Stepwise mutation of a minibinder against a lipoxygenase PLAT domain

The target is the PLAT domain of rat epidermal-type polyunsaturated fatty acid (12S)/(13S)-lipoxygenase.

Target sequence: GKYKILVVTGDSLLAGSTNLVQLWLVGEHAEADLGKQLRPLRGRKTELEIDVPLHLGRLLVVKLRKHKGLLDSDWFCKWITVQGPGIQGEAFFPCYSWVQGKETIYLPEGTAL

Starting binder: KEAQFRQAKRDFSAILGALQRSIVRQFLQNQREHGSISQEEGNRRLFQQRRAYYRGLMAARDAYQRRLAAIRAQ

This is the structural model for those sequences.
Amino acid sequence: GKYKILVVTGDSLLAGSTNLVQLWLVGEHAEADLGKQLRPLRGRKTELEIDVPLHLGRLLVVKLRKHKGLLDSDWFCKWITVQGPGIQGEAFFPCYSWVQGKETIYLPEGTAL
Amino acid sequence: KEAQFRQAKRDFSAILGALQRSIVRQFLQNQREHGSISQEEGNRRLFQQRRAYYRGLMAARDAYQRRLAAIRAQ
């Protein structure tokens, strides 16, 4: 199905990053690797639309990994929202964190909280 | 001021790293136990894990924001 992902970067000038960010949608039934599609320096709100041929079920986690290019810059991610098949309204994934280095960050779904 | 902002960022990031290591361990354990606990018990664990994670995250964010405000006021 078709997913619309909104990635919100912090308000300060240093919050964005020139690095590409890889995303995964982790559902009850499957995990989809969306690839290195996100470059958060391009705007404070970055929107991705992507077709995921897998049936994911209820989304549990969004995974993030920032990939260093020639220069490494930290990214302050506020939150991510996802719209798509089987989601009433939006699924909300709070972050409120500096994404640094090359570790994969797990964002648990926070809509019910 | 710059040194204080950098330290505040490092302190905040250390707390977030600990929270992340905890939630990753919990997620991996949940996957290992899939099929060996009831769905009701699995949902209860997931809810409590999310709640604990976000309580920790919000507390850390609030402390970071207060530290930034204190530095700016100097």

Every structure and every change in binding described here comes from computation, not from measurement.

Problem 1. The first step makes L46F and R61Y in helix 2 of the starting binder. Leu46 grazes target Arg58 and Leu60, while Arg61 rests on target Tyr96. Do these mutations reduce predicted binding?

Solution. No, they increase it, and this variant becomes the parent, the best design so far and the base for further mutations. Phe46 settles onto target Leu60, and Tyr61 meets target Phe76 as well as Tyr96. The rings probably cover these nonpolar patches better, though neither is tested alone.

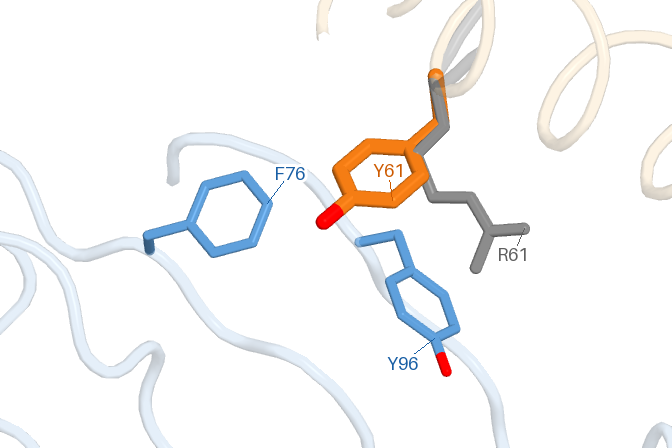
R61Y beside target Phe76 and Tyr96, with the old side chain gray, the new one orange and target residues blue. Dashes in these pictures mark polar contacts in a single prediction; the discussion ignores those that don't recur across predictions.

Problem 2. In the binder's helix 2, Gly42 makes no steady contact and Asn43 brushes target Arg58. Following G42F and N43R, how does the binder compare with the parent?

Solution. It is predicted to bind comparably, so the parent stays. Phe42 reaches target Leu60 and Arg43 forms a salt bridge with target Glu28. Losses elsewhere, including binder Ile23's contact with target Pro108, may offset these gains.

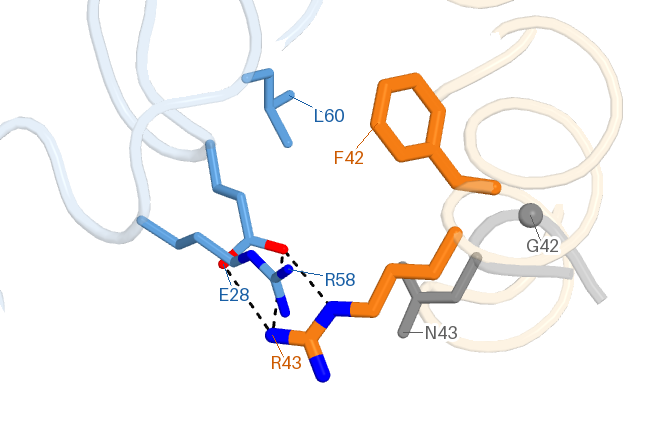
N43R and G42F with target Glu28, Arg58 and Leu60.

Problem 3. Binder Val24, in helix 1, lies against target Tyr106, and Arg51, in helix 2, against target Leu113. Should you prioritize V24A with R51I when choosing binders to make?

Solution. No, deprioritize the pair, since predicted binding falls. Ala24 still touches Tyr106, but Ile51 hardly reaches Leu113. Both side chains are shorter and plausibly bury less of the target.

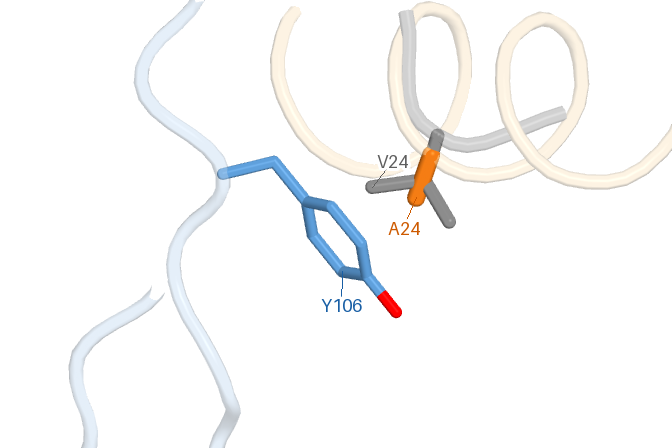
V24A beside target Tyr106.

Problem 4. In the binder's helix 1, Ser13 hydrogen-bonds to target Gln100, while Gln20 touches target Ile105 and bonds to the backbone of target Tyr106. How is binding affected by S13L and Q20Y?

Solution. Very negatively, by prediction, and the pair is dropped. The binder can no longer be placed reliably, so its new contacts are unknown. Leucine's side chain cannot hydrogen-bond, and tyrosine may be too bulky to fit where glutamine meets the backbone.

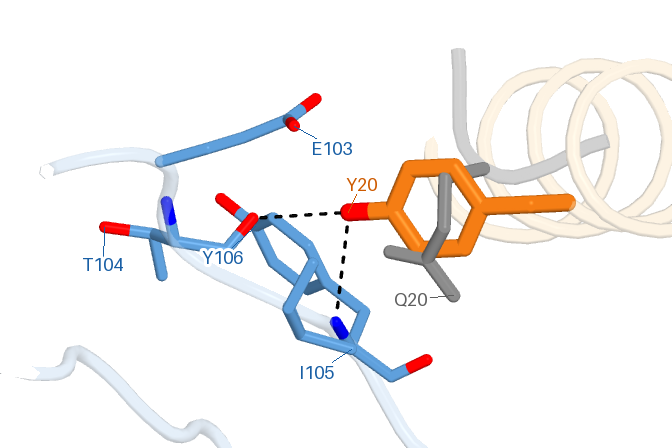
Q20Y with target Thr104, Ile105 and Tyr106.

Problem 5. Binder Lys9, in helix 1, lies on target Trp98 and pairs with target Asp74. Asn43 skims target Arg58, and Phe46 covers target Leu60. With K9Y, N43D and F46V, is binding stronger or weaker?

Solution. Far weaker in the prediction, with no trustworthy bound arrangement, so the parent stands. Losing a salt bridge, placing an acid near target Glu28 and shrinking a hydrophobic contact could each contribute.

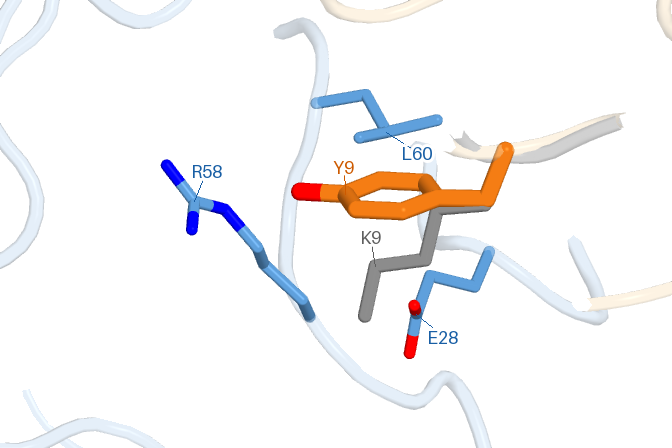
K9Y, with the old binder laid onto the new pose and target Glu28, Arg58 and Leu60 drawn.

Problem 6. Binder Ile23, in helix 1, touches target Pro108. In helix 2, Asn43 grazes target Arg58 and Leu57 rests on target Tyr96. Do I23F, N43R and L57N reduce predicted binding?

Solution. No, they increase it, and all three enter the parent. Phe23 spans target Val61, Tyr106 and Pro108, Arg43 pairs with target Glu28, and Asn57 bonds to Tyr96's backbone. Binder Phe46 also gains Val61 and Pro108. A better-filled hydrophobic center is a likely reason, although no mutation can claim sole credit.

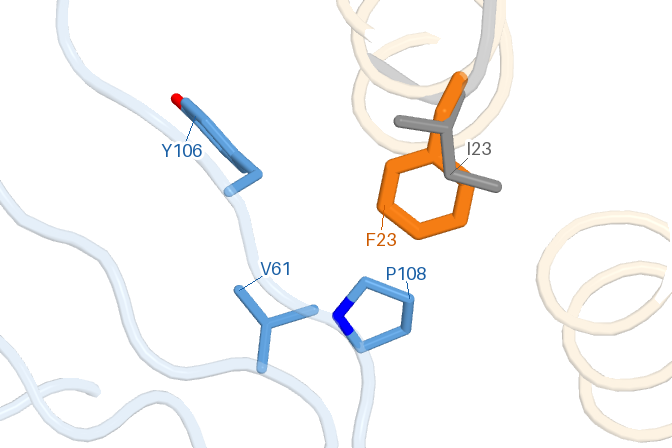
I23F among target Val61, Tyr106 and Pro108.

Problem 7. Binder Leu16, in helix 1, sits against target Ser97, while Arg51 now lacks a steady partner. Following L16T and R51I, how does the binder compare with the parent?

Solution. Its modelled binding is comparable, and the parent is retained. Thr16 barely reaches Ser97, Ile51 picks up target Leu113, and binder Asn57 switches its hydrogen bonding to target Ser97 and the Cys95 backbone. These small exchanges seem to balance.

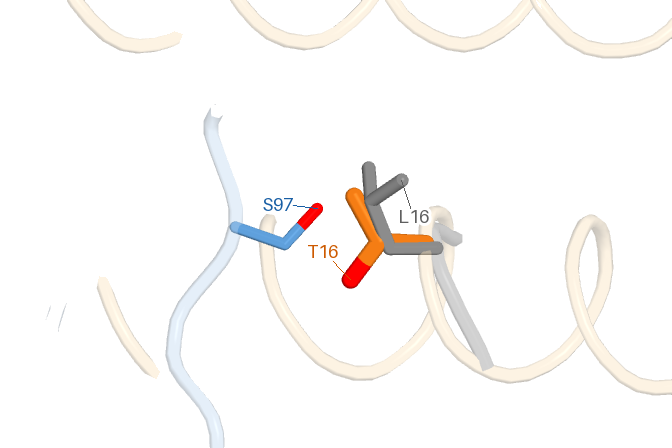
L16T next to target Ser97.

Problem 8. Binder Ser13 bonds to target Gln100, Leu16 touches target Ser97, and Asp62, in helix 2, has no lasting contact. Should you prioritize S13N, L16T and D62R?

Solution. There is no particular reason to, as predicted binding is unchanged, and the parent stays. Asn13 keeps the Gln100 bond and touches target Trp98, Thr16 skims Ser97, and Arg62 remains unengaged. Asparagine apparently can fill serine's polar role.

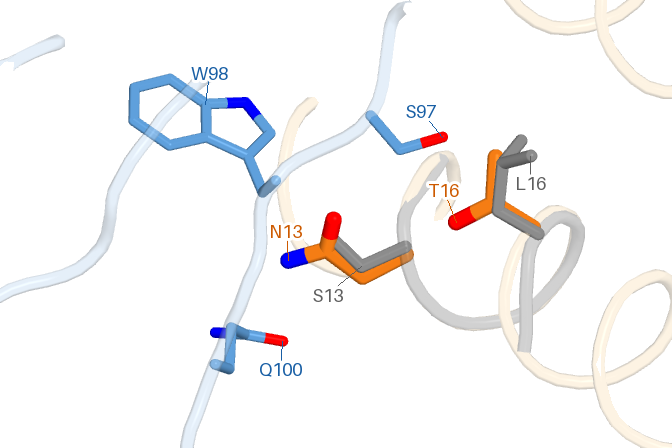
S13N and L16T with target Ser97, Trp98 and Gln100.

Problem 9. Binder Phe27, in helix 1, covers target Leu60, Val61 and Tyr106, and Ser13 bonds to target Gln100. Which word fits binding after S13T and F27L, stronger or weaker?

Solution. Weaker, by a large predicted margin, and both are discarded. No dependable complex emerges to explain it. Leucine may underfill the space the ring occupies, or threonine's extra methyl may disturb the fit at position 13.

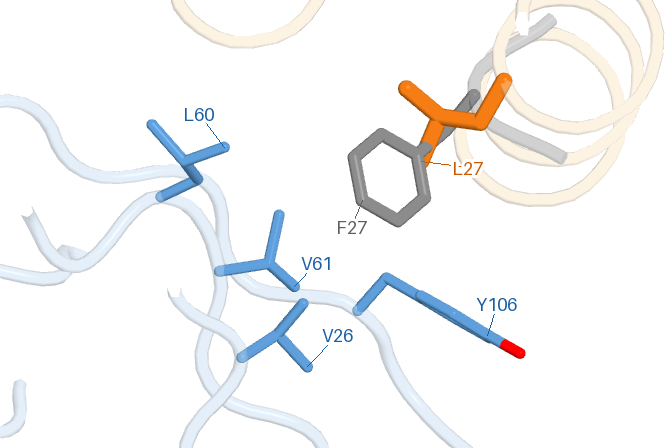
F27L with target Val26, Leu60, Val61 and Tyr106.

Problem 10. Binder Leu16 contacts target Ser97, whereas His34 in helix 1 and Gly42 in helix 2 have no steady partners. Do L16T, H34K and G42F reduce predicted binding?

Solution. No, they increase it slightly, giving a new parent. Lys34 hydrogen-bonds to the backbone of target Glu28, and Phe42 lies on target Leu60. These additions may just outweigh Thr16's looser contact and the loss of binder Asn57's bond to target Tyr96.

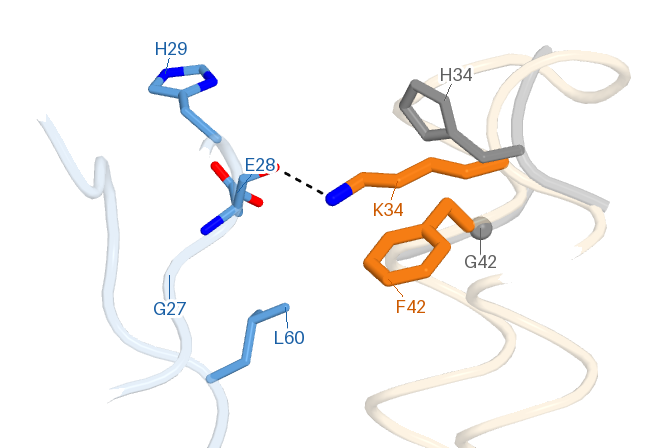
H34K and G42F with target Gly27, Glu28, His29 and Leu60.

Problem 11. Binder Gln20 lies along target Ile105 and Tyr106, bonding to the latter's backbone, and Leu28 in the same helix also touches Tyr106. In helix 2, Tyr54 rests on target Pro94 and Pro108 and bonds to Pro108's backbone. Following Q20W, L28F and Y54N, how does the binder compare with the parent?

Solution. It is predicted to bind far worse and is set aside. Its placement is too uncertain for contacts to be read. As in step 4, a large ring replaces Gln20, which casts suspicion on that mutation without isolating it.

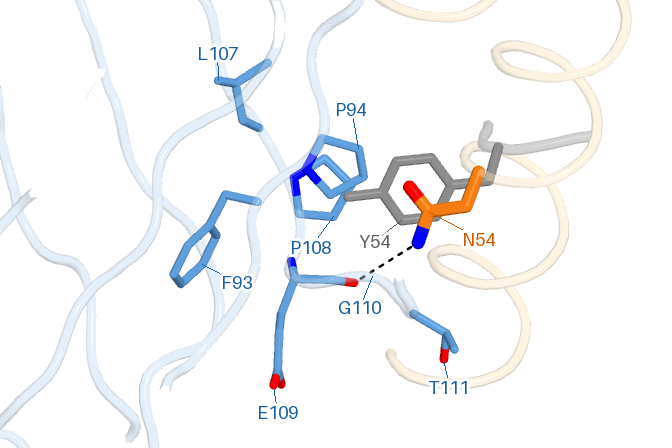
Y54N with target Pro94, Pro108 and their neighbors.

Problem 12. In the binder's helix 1, Phe27 touches target Val61 and Tyr106, and Gln31 grazes target Val26. In helix 2, Tyr53 sits on target Pro108. Should you prioritize F27I, Q31S and Y53F?

Solution. No, keep the parent, because computed binding falls. Phe53 retains Pro108, but Ile27 loses Val61 and Ser31 makes no steady contact. Binder Phe23, Phe42 and Phe46 also lose contacts. Together with step 9, this suggests that the ring at 27 supports the hydrophobic cluster.

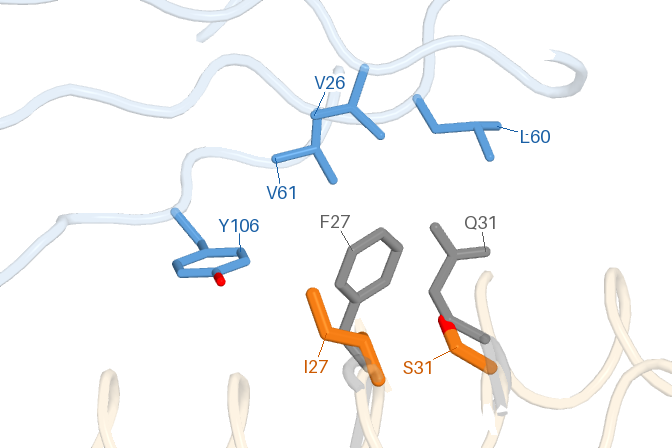
F27I and Q31S with target Val26, Leu60, Val61 and Tyr106.

Problem 13. Binder Lys9 engages target Asp74 and Trp98. In helix 2, Gln39 brushes target Glu28 and Phe47 has no steady partner. How is binding affected by K9R, Q39D and F47N?

Solution. Hardly at all, in the prediction, so the parent remains. Arg9 preserves the Asp74 salt bridge and Trp98 contact, Asp39 is unengaged, and Asn47 touches target Leu113. Either long, positive side chain seems to serve at position 9.

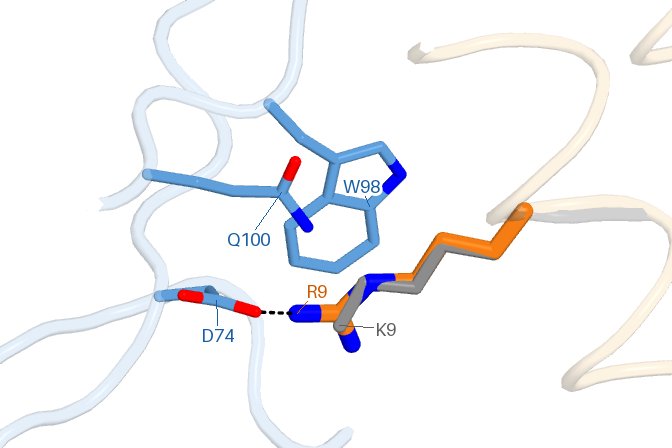
K9R with target Asp74, Trp98 and Gln100.

Problem 14. Binder Phe23 spans target Val61, Tyr106 and Pro108. Gln39 skims target Glu28, with which binder Arg43 forms a salt bridge. With F23V, Q39R and R43W, is binding stronger or weaker?

Solution. Neither, as it is predicted to be about equal, and the parent stays. Val23 gives up most of the ring's contact. However, Arg39 takes over the salt bridge, while Trp43 hydrogen-bonds to Glu28 and covers target Arg58 and Leu60. Gains here may mask a loss at 23.

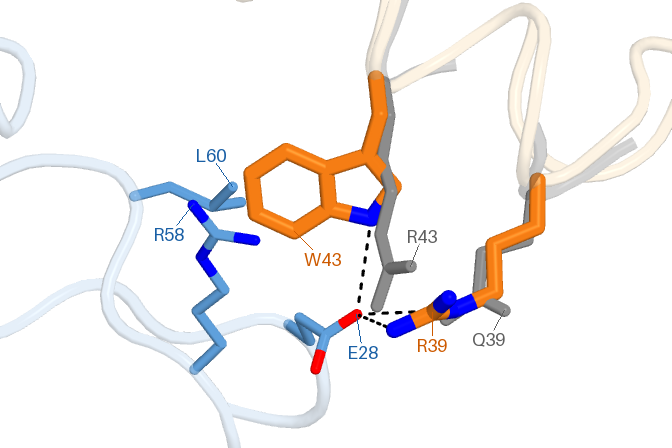
R43W and Q39R with target Glu28, Arg58 and Leu60.

Problem 15. Binder Lys9 engages target Asp74 and Trp98, Ser22 in helix 1 has no steady contact, and Tyr54 holds target Pro94 and Pro108. Do K9R, S22N and Y54N reduce predicted binding?

Solution. No, it holds, though the parent is kept. Arg9 mimics lysine, Asn22 stays free, and Asn54 trades the proline contacts for a hydrogen bond to target Glu109's backbone. This tolerance points toward Q20W or L28F as the trouble in step 11.

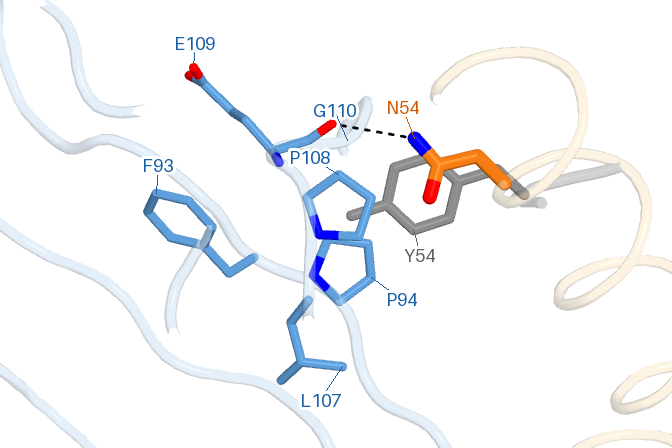
Y54N with target Pro94, Pro108 and Glu109.

Problem 16. Binder Lys9 pairs with target Asp74 beside Trp98, and Gln31 only grazes target Val26. Following K9R and Q31L, how does the binder compare with the parent?

Solution. It is expected to bind comparably, and neither mutation is adopted. Arg9 again keeps lysine's contacts, while Leu31 finds no steady partner, so its hydrophobic surface probably goes unused.

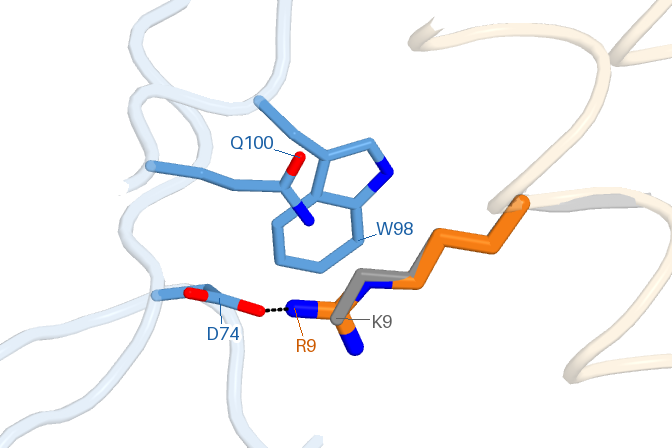
K9R beside target Asp74, Trp98 and Gln100.

The best design overall is the parent from step 10, which is predicted to bind far better than the start and has a confidently modelled interface. It carries L16T, I23F, H34K, G42F, N43R, L46F, L57N and R61Y.

Final binder: KEAQFRQAKRDFSAITGALQRSFVRQFLQNQREKGSISQEEFRRRFFQQRRAYYRGNMAAYDAYQRRLAAIRAQ

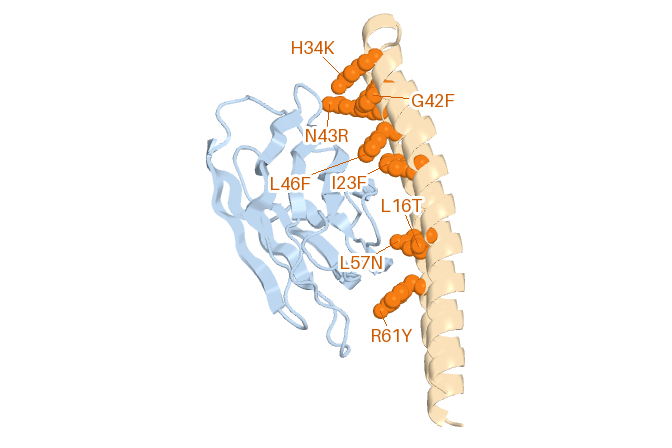
The whole final complex, with the target pale blue, the binder pale orange and side chains that differ from the start as orange spheres.

The predictions favor a binder that covers target Leu60, Val61, Tyr106 and Pro108 with aromatic rings. Phenylalanines at binder positions 23, 27 and 46 form that center, flanked by Val24, Phe42 and Tyr53, while Tyr61 covers target Phe76 and Tyr96. Around them, the favored designs keep polar contacts: lysine or arginine at 9 for target Asp74, serine or asparagine at 13 for target Gln100, glutamine at 20 for the backbone of target Tyr106, and positive side chains at 34 and at 43 or 39 for target Glu28.

Because the mutations come in groups, warnings about single positions are inferences. The predictions argue against bulky rings at 20, aliphatic replacements for Phe27, and combinations that trim hydrophobic contacts at 24 or 46 or remove the charge at 9. They are more forgiving at binder positions 16, 22, 47 and 62, where the substitutions tried accompany little change in predicted binding.